Engineer: The target is a META domain-containing protein from Halomonas: MLAACSSAPKDTAETPVADDAKLYGPVVGERWNLLLVGTNERLSLPETPFFRIGKDGRVSGHDGCNRFTGRVQLGDNERIAFSELASTRMACPDQESVQRVTAMLENAYRYLIDHDRLVFFGPDSRVLGGWRQAN

The starting nanobody, numbered sequentially along its chain, is: EVQLQESGGGLVQAGGSLRLSCAASGRTSSIIAMGWFRQAPGKEREFVAEIRWDGGRTYYADSVKGRFTISRDNAKNTVYLQMNSLKPEDTAVYYCAALKRGEIPQFYWGQGTQVTVSS

The two are predicted to dock like this:
Amino acid sequence: MLAACSSAPKDTAETPVADDAKLYGPVVGERWNLLLVGTNERLSLPETPFFRIGKDGRVSGHDGCNRFTGRVQLGDNERIAFSELASTRMACPDQESVQRVTAMLENAYRYLIDHDRLVFFGPDSRVLGGWRQAN
Amino acid sequence: EVQLQESGGGLVQAGGSLRLSCAASGRTSSIIAMGWFRQAPGKEREFVAEIRWDGGRTYYADSVKGRFTISRDNAKNTVYLQMNSLKPEDTAVYYCAALKRGEIPQFYWGQGTQVTVSS
């Protein structure tokens, strides 16, 4: 039996405008290294926490002990929201500090970039912490 | 350090207007934004309006858009909040805040001025 006739069409129903939506702006694409929690607290973790936001709305990075991934949404007026943060499970001697890093991201509501500094604010505009752009 | 002095609060009937002022003094050279927050009794402090020093971009909470206007005097470290069409739910202590550049930017706060809107 030699008939390998396939008539299965490809999916063709695409919305022309919405299919190419990507994140952009100064927060996207750069690596951000943690400087402070709050306005003045340095953490002592095995690795410096960092993250990068991709154009596809995904975030990846390191929470100081473990790598993590998640999602991010950007909106008007420097609105930001992280969600679905999930990490690897390597042993970590300071889970409290790691949870402070992840809580900062989970509570981020608005950001500000001033030169190579990124600040996250909560919904009440309290400073949650700050990051420095890597070279 | 930076000090912030609010003025212009008071009692006003619903539908009325008030203009708040906030003057920054002391170490002001690194201010990158100023703004207003408010706190009603029994509620958390909430953002109202902000103006950036570089470029003058303004930001507003949804609850005040179209009614409140933040502005600055470019020759002074002073911001204003023009509050029009006031409602009883605008009743709160209004705090001036200045955002200063540093290792990370951080806010400095005024002592607050009371705004009371009667029905």

Analyst: All structures and binding changes here are computed predictions, not measurements.

Engineer: The first round is F107R in the binder's CDR3, where phenylalanine rests against target F121 and V127. What happens?

Analyst: The modelled interface improves, making this the working design. Arginine hydrogen-bonds to target S125, including its backbone, which probably outweighs the like charge of nearby target R110. Binder R57 also gains a salt bridge to target E78.

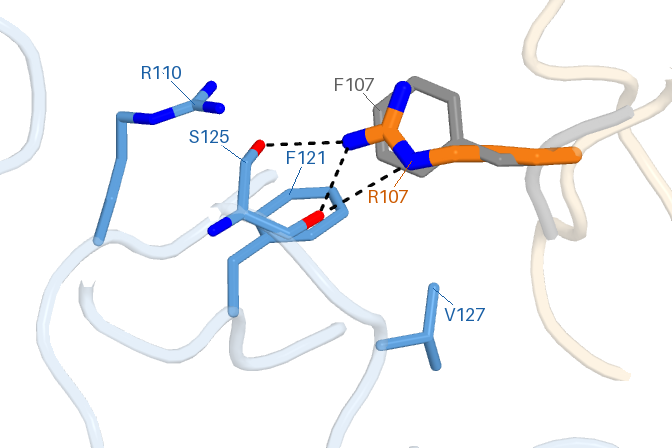
F107R near target R110, F121, S125 and V127, with the old side chain gray, the new orange and target residues blue. Here and below, any dashes link polar atoms that lie close in one sampled model; the text follows the consensus of the predictions, so the two can differ.

Engineer: What about I32R+R52L? Binder I32, in CDR1, touches target L112 and D114, while R52, in CDR2, meets the same leucine.

Analyst: The pair comes out far behind in the prediction. No reliable binding arrangement emerges, and neither replacement can be singled out.

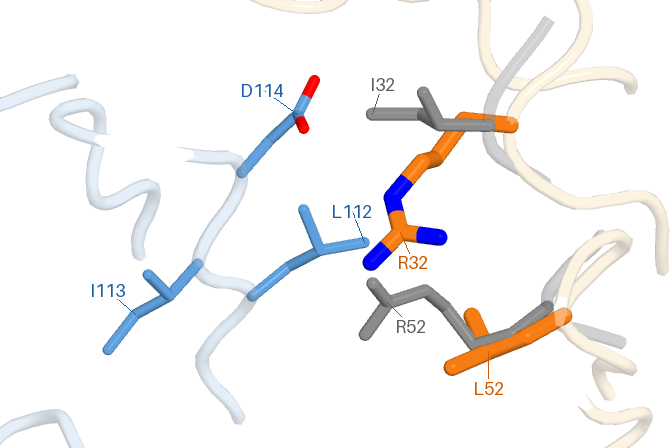
I32R+R52L beside target L112, I113 and D114.

Engineer: In CDR3, R101 forms a salt bridge with target D114. How does R101Y fare?

Analyst: Computed binding goes down sharply. The nanobody has no convincing placement, plausibly because neutral tyrosine cannot preserve the charge pair.

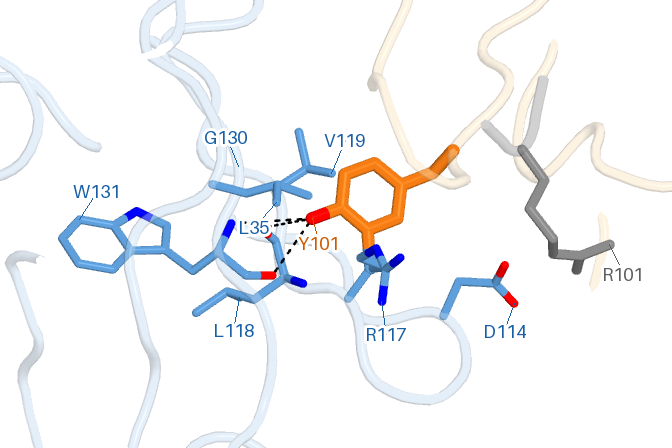
R101Y with target D114, R117, V119 and their neighbors.

Engineer: And R52W+I104V? Binder R52 touches target L112, and I104 in CDR3 nestles against target L35, L36, G129 and G130.

Analyst: The modelled interaction gets much weaker. Tryptophan still meets target L112, while valine touches target L36, T39 and G130 but misses L35 and G129. Valine may underfill that patch, though tryptophan's bulk could also contribute.

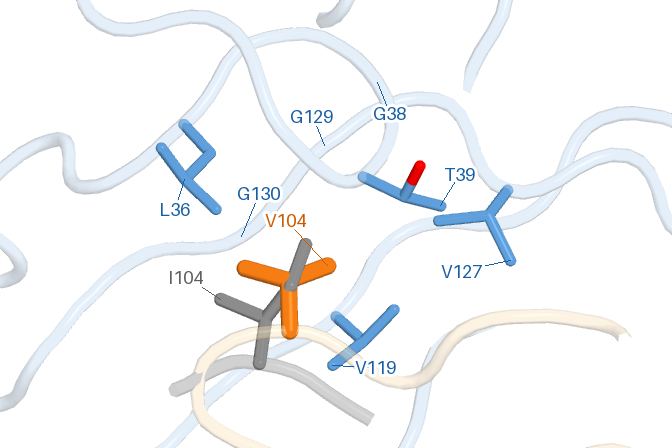
I104V among target L36, T39, G129 and G130.

Engineer: What does R101Q do, at the binder's salt bridge to target D114?

Analyst: It is computed to be strongly unfavorable. Glutamine hydrogen-bonds to that aspartate, but contacts elsewhere disappear. Together with the tyrosine result, this suggests the positive charge matters.

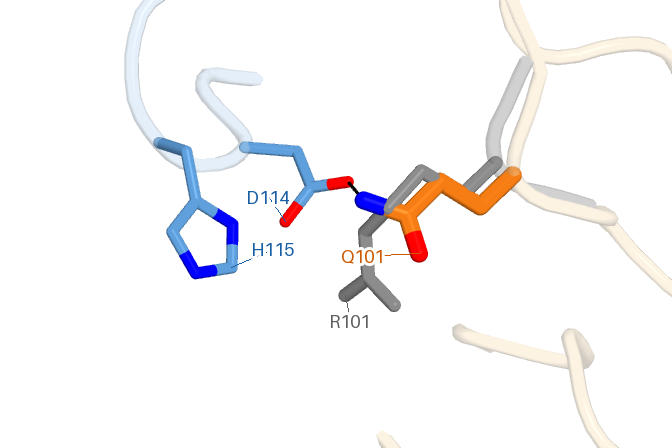
R101Q beside target D114 and H115.

Engineer: In CDR3, P105 lies against target V119, and Q106 against target T39. What follows from P105F+Q106P?

Analyst: The modelled interface deteriorates severely, leaving no dependable pose. Moving a proline and adding bulk might distort the loop, but those effects cannot be separated.

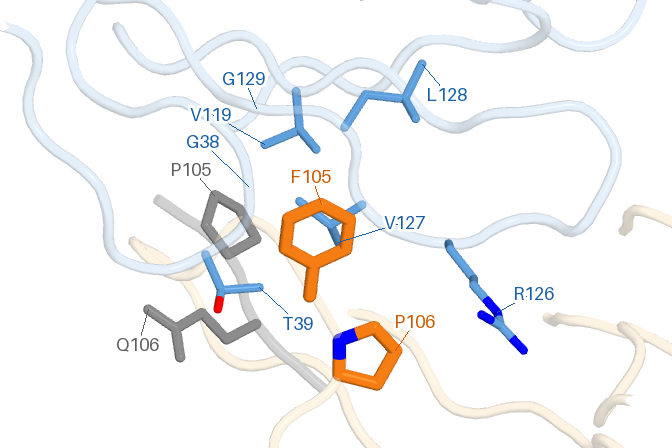
P105F+Q106P laid onto the earlier design's pose, near target T39, V119 and V127.

Engineer: How about D54S+P105A? D54 in CDR2 has no consistent partner, while binder P105 meets target V119.

Analyst: Computed binding is essentially unchanged, and the pair is not kept. Serine finds no lasting contact, alanine grazes target V119 and V127, and binder R107 loses a hydrogen bond to target S125. The proline ring appears dispensable, at least in this combination.

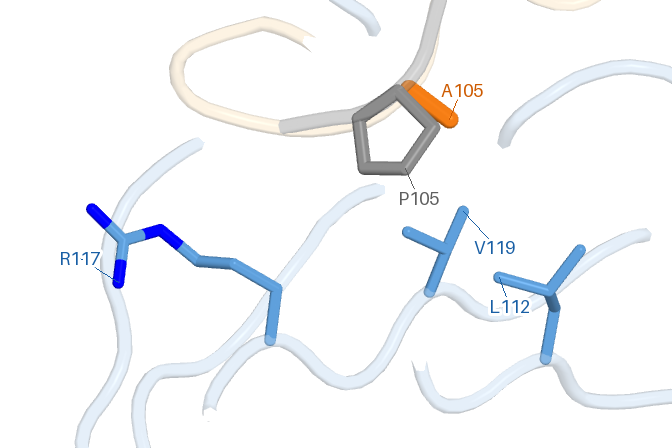
P105A near target L112, R117 and V119.

Engineer: L99 in CDR3 leans on target F121. What about L99P?

Analyst: It falls far behind in the prediction, without a trustworthy placement. Proline restricts the backbone and removes its amide hydrogen, which may disrupt the loop's shape.

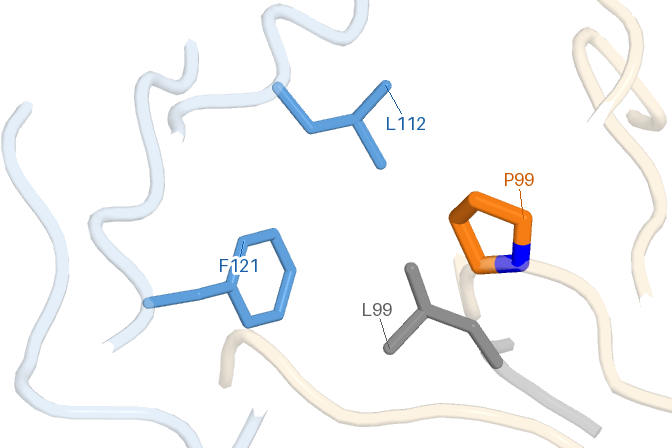
L99P beside target L112 and F121.

Engineer: E50 in CDR2 makes a salt bridge with target R110. What does E50T do?

Analyst: The modelled interaction weakens greatly. Threonine has no stable target contact, and binder R52 takes over from R57 in pairing with target E78. Losing the acid probably leaves target R110 uncompensated near binder R107.

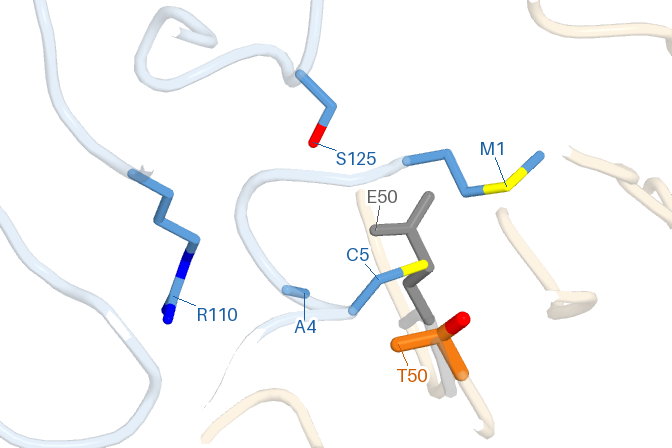
E50T with target residues including R110 and S125.

Engineer: And Q106Y, where the binder's glutamine touches target T39?

Analyst: Computed binding drops steeply. No clear pose emerges; the aromatic ring may be too bulky beside that target loop.

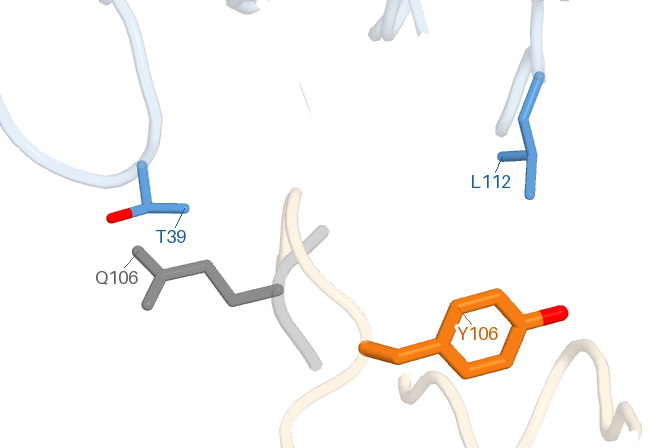
Q106Y with target T39 and L112.

Engineer: What happens with I32G, at the CDR1 contact with target L112 and D114?

Analyst: It is computed to be highly unfavorable. Glycine makes no persistent contact, and the nanobody sits differently, suggesting that isoleucine helps set its orientation.

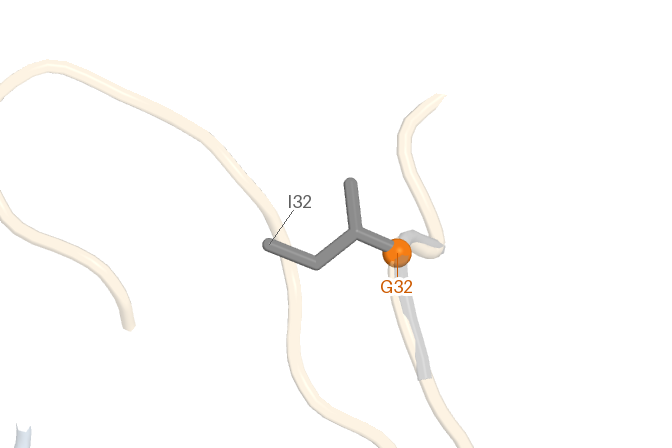
I32G with the old binder laid onto the new pose and no target residue close enough to draw.

Engineer: Binder I104 covers target L35, L36, G129 and G130. How does I104S compare?

Analyst: The modelled interface deteriorates badly. Serine hydrogen-bonds to the backbone of target T39, but the pose shifts and hydrogen bonds to target R117 and S125 are lost. A small polar group seems a poor substitute on this hydrophobic patch.

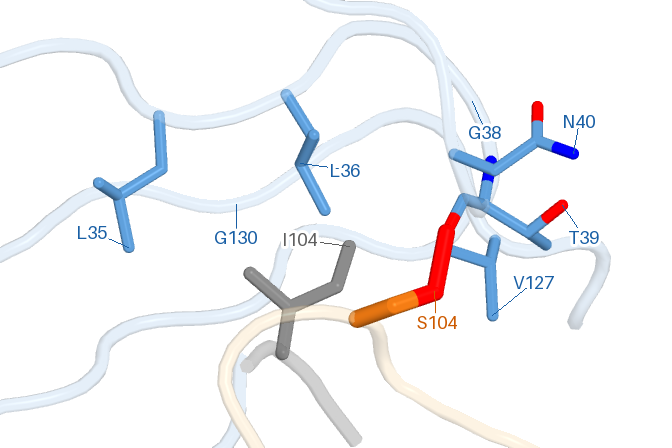
I104S among target L35, L36, T39 and G130.

Engineer: What about R52G+Y59H in CDR2? Binder R52 touches target L112, while binder Y59 contacts target N77 and R110 and hydrogen-bonds to target E78.

Analyst: The pair comes out ahead in the prediction and joins F107R in the working design. Histidine keeps tyrosine's contacts and adds a hydrogen bond to the backbone of target N77. Glycine has no regular partner, and binder L99 loses touch with target F121. The new bond could help, as could removing positive charge near target R110, but neither replacement is tested alone.

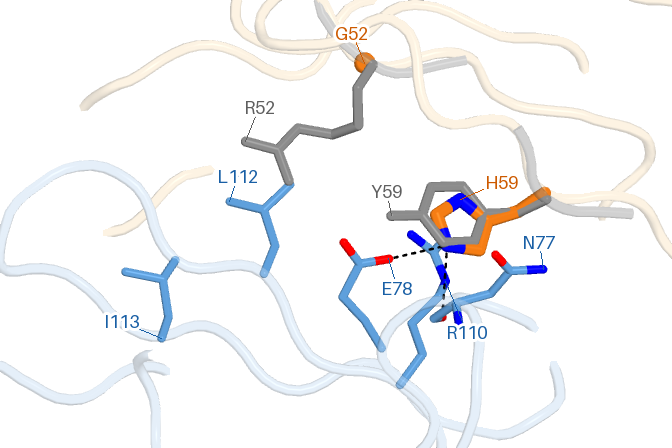
R52G+Y59H near target N77, E78, R110 and L112.

Engineer: On this background, binder Q106 still meets target T39. How does Q106Y fare here?

Analyst: The modelled interaction again gets far weaker, with no reliable arrangement. The repeat suggests a local problem with tyrosine that the CDR2 replacements do not relieve.

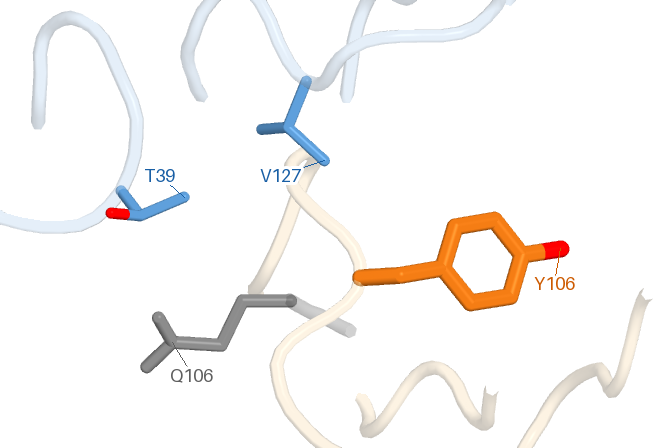
Q106Y laid onto the earlier design's pose, beside target T39 and V127.

Engineer: And R57S+E103S? R57 in CDR2 hydrogen-bonds to target N77 and pairs with target E78. E103 in CDR3 touches target L36, pairs with target R42 and makes a backbone hydrogen bond to target R117.

Analyst: Computed binding goes down a long way. Binder S57 only brushes target E78, and binder S103 retains just the backbone bond. Losing the salt bridges is the likely cause, though their separate contributions are unknown.

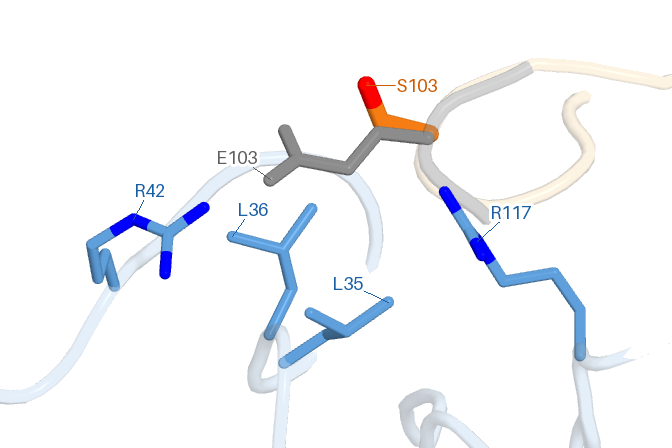
E103S near target L35, L36, R42 and R117.

Engineer: What does I32P do, where the binder's isoleucine rests on target L112 and D114?

Analyst: The modelled interface deteriorates greatly. Proline scarcely reaches target D114, the pose shifts, and framework E44 replaces binder E50 as the partner of target R110. As with glycine, this suggests isoleucine holds the nanobody in position.

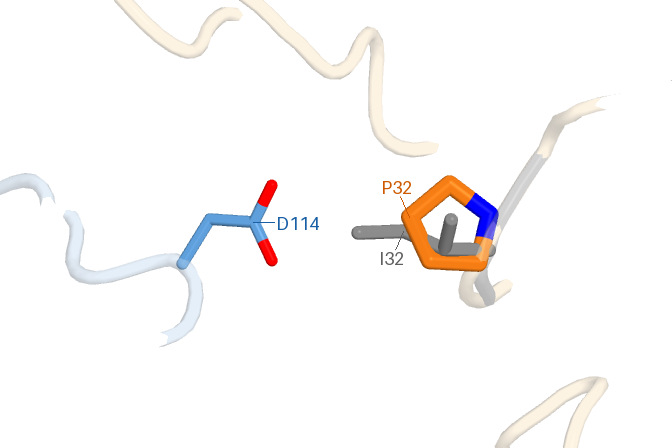
I32P near target D114, with the old binder laid onto the new pose.

Engineer: Which design is best overall?

Analyst: The one carrying F107R+R52G+Y59H, which has a confidently modelled interface and is far ahead of the start in the prediction: EVQLQESGGGLVQAGGSLRLSCAASGRTSSIIAMGWFRQAPGKEREFVAEIGWDGGRTHYADSVKGRFTISRDNAKNTVYLQMNSLKPEDTAVYYCAALKRGEIPQRYWGQGTQVTVSS

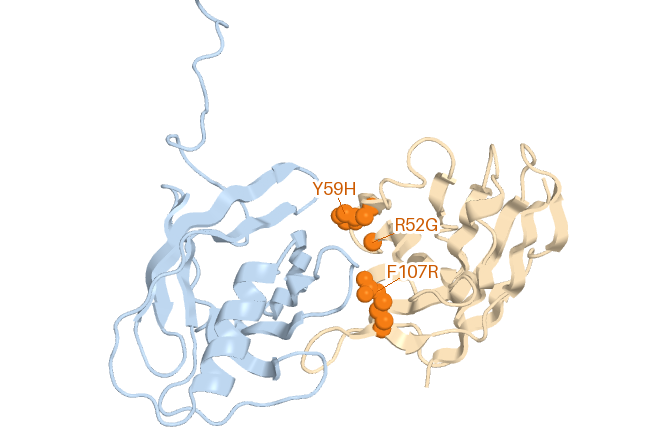
The whole final complex, with the target pale blue, the binder pale orange and the F107R+R52G+Y59H positions as orange spheres.

Engineer: What does this target want from a binder?

Analyst: The predictions favor substantial hydrophobic side chains against the target's strands: binder I104 on target L35, L36, G129 and G130, and binder I32 on target L112. They also favor complementary charges, with binder R101 facing target D114 and binder E50 facing target R110. The binder's R57 and E103, opposite target E78 and R42, are supported only jointly.

Along the target's loops, hydrogen-bond donors appear useful: binder R107 at target S125 and, alongside binder G52, H59 at target N77. The predictions argue against neutralizing the salt bridges, shrinking either isoleucine, or placing proline at binder position 99 or tyrosine at 106.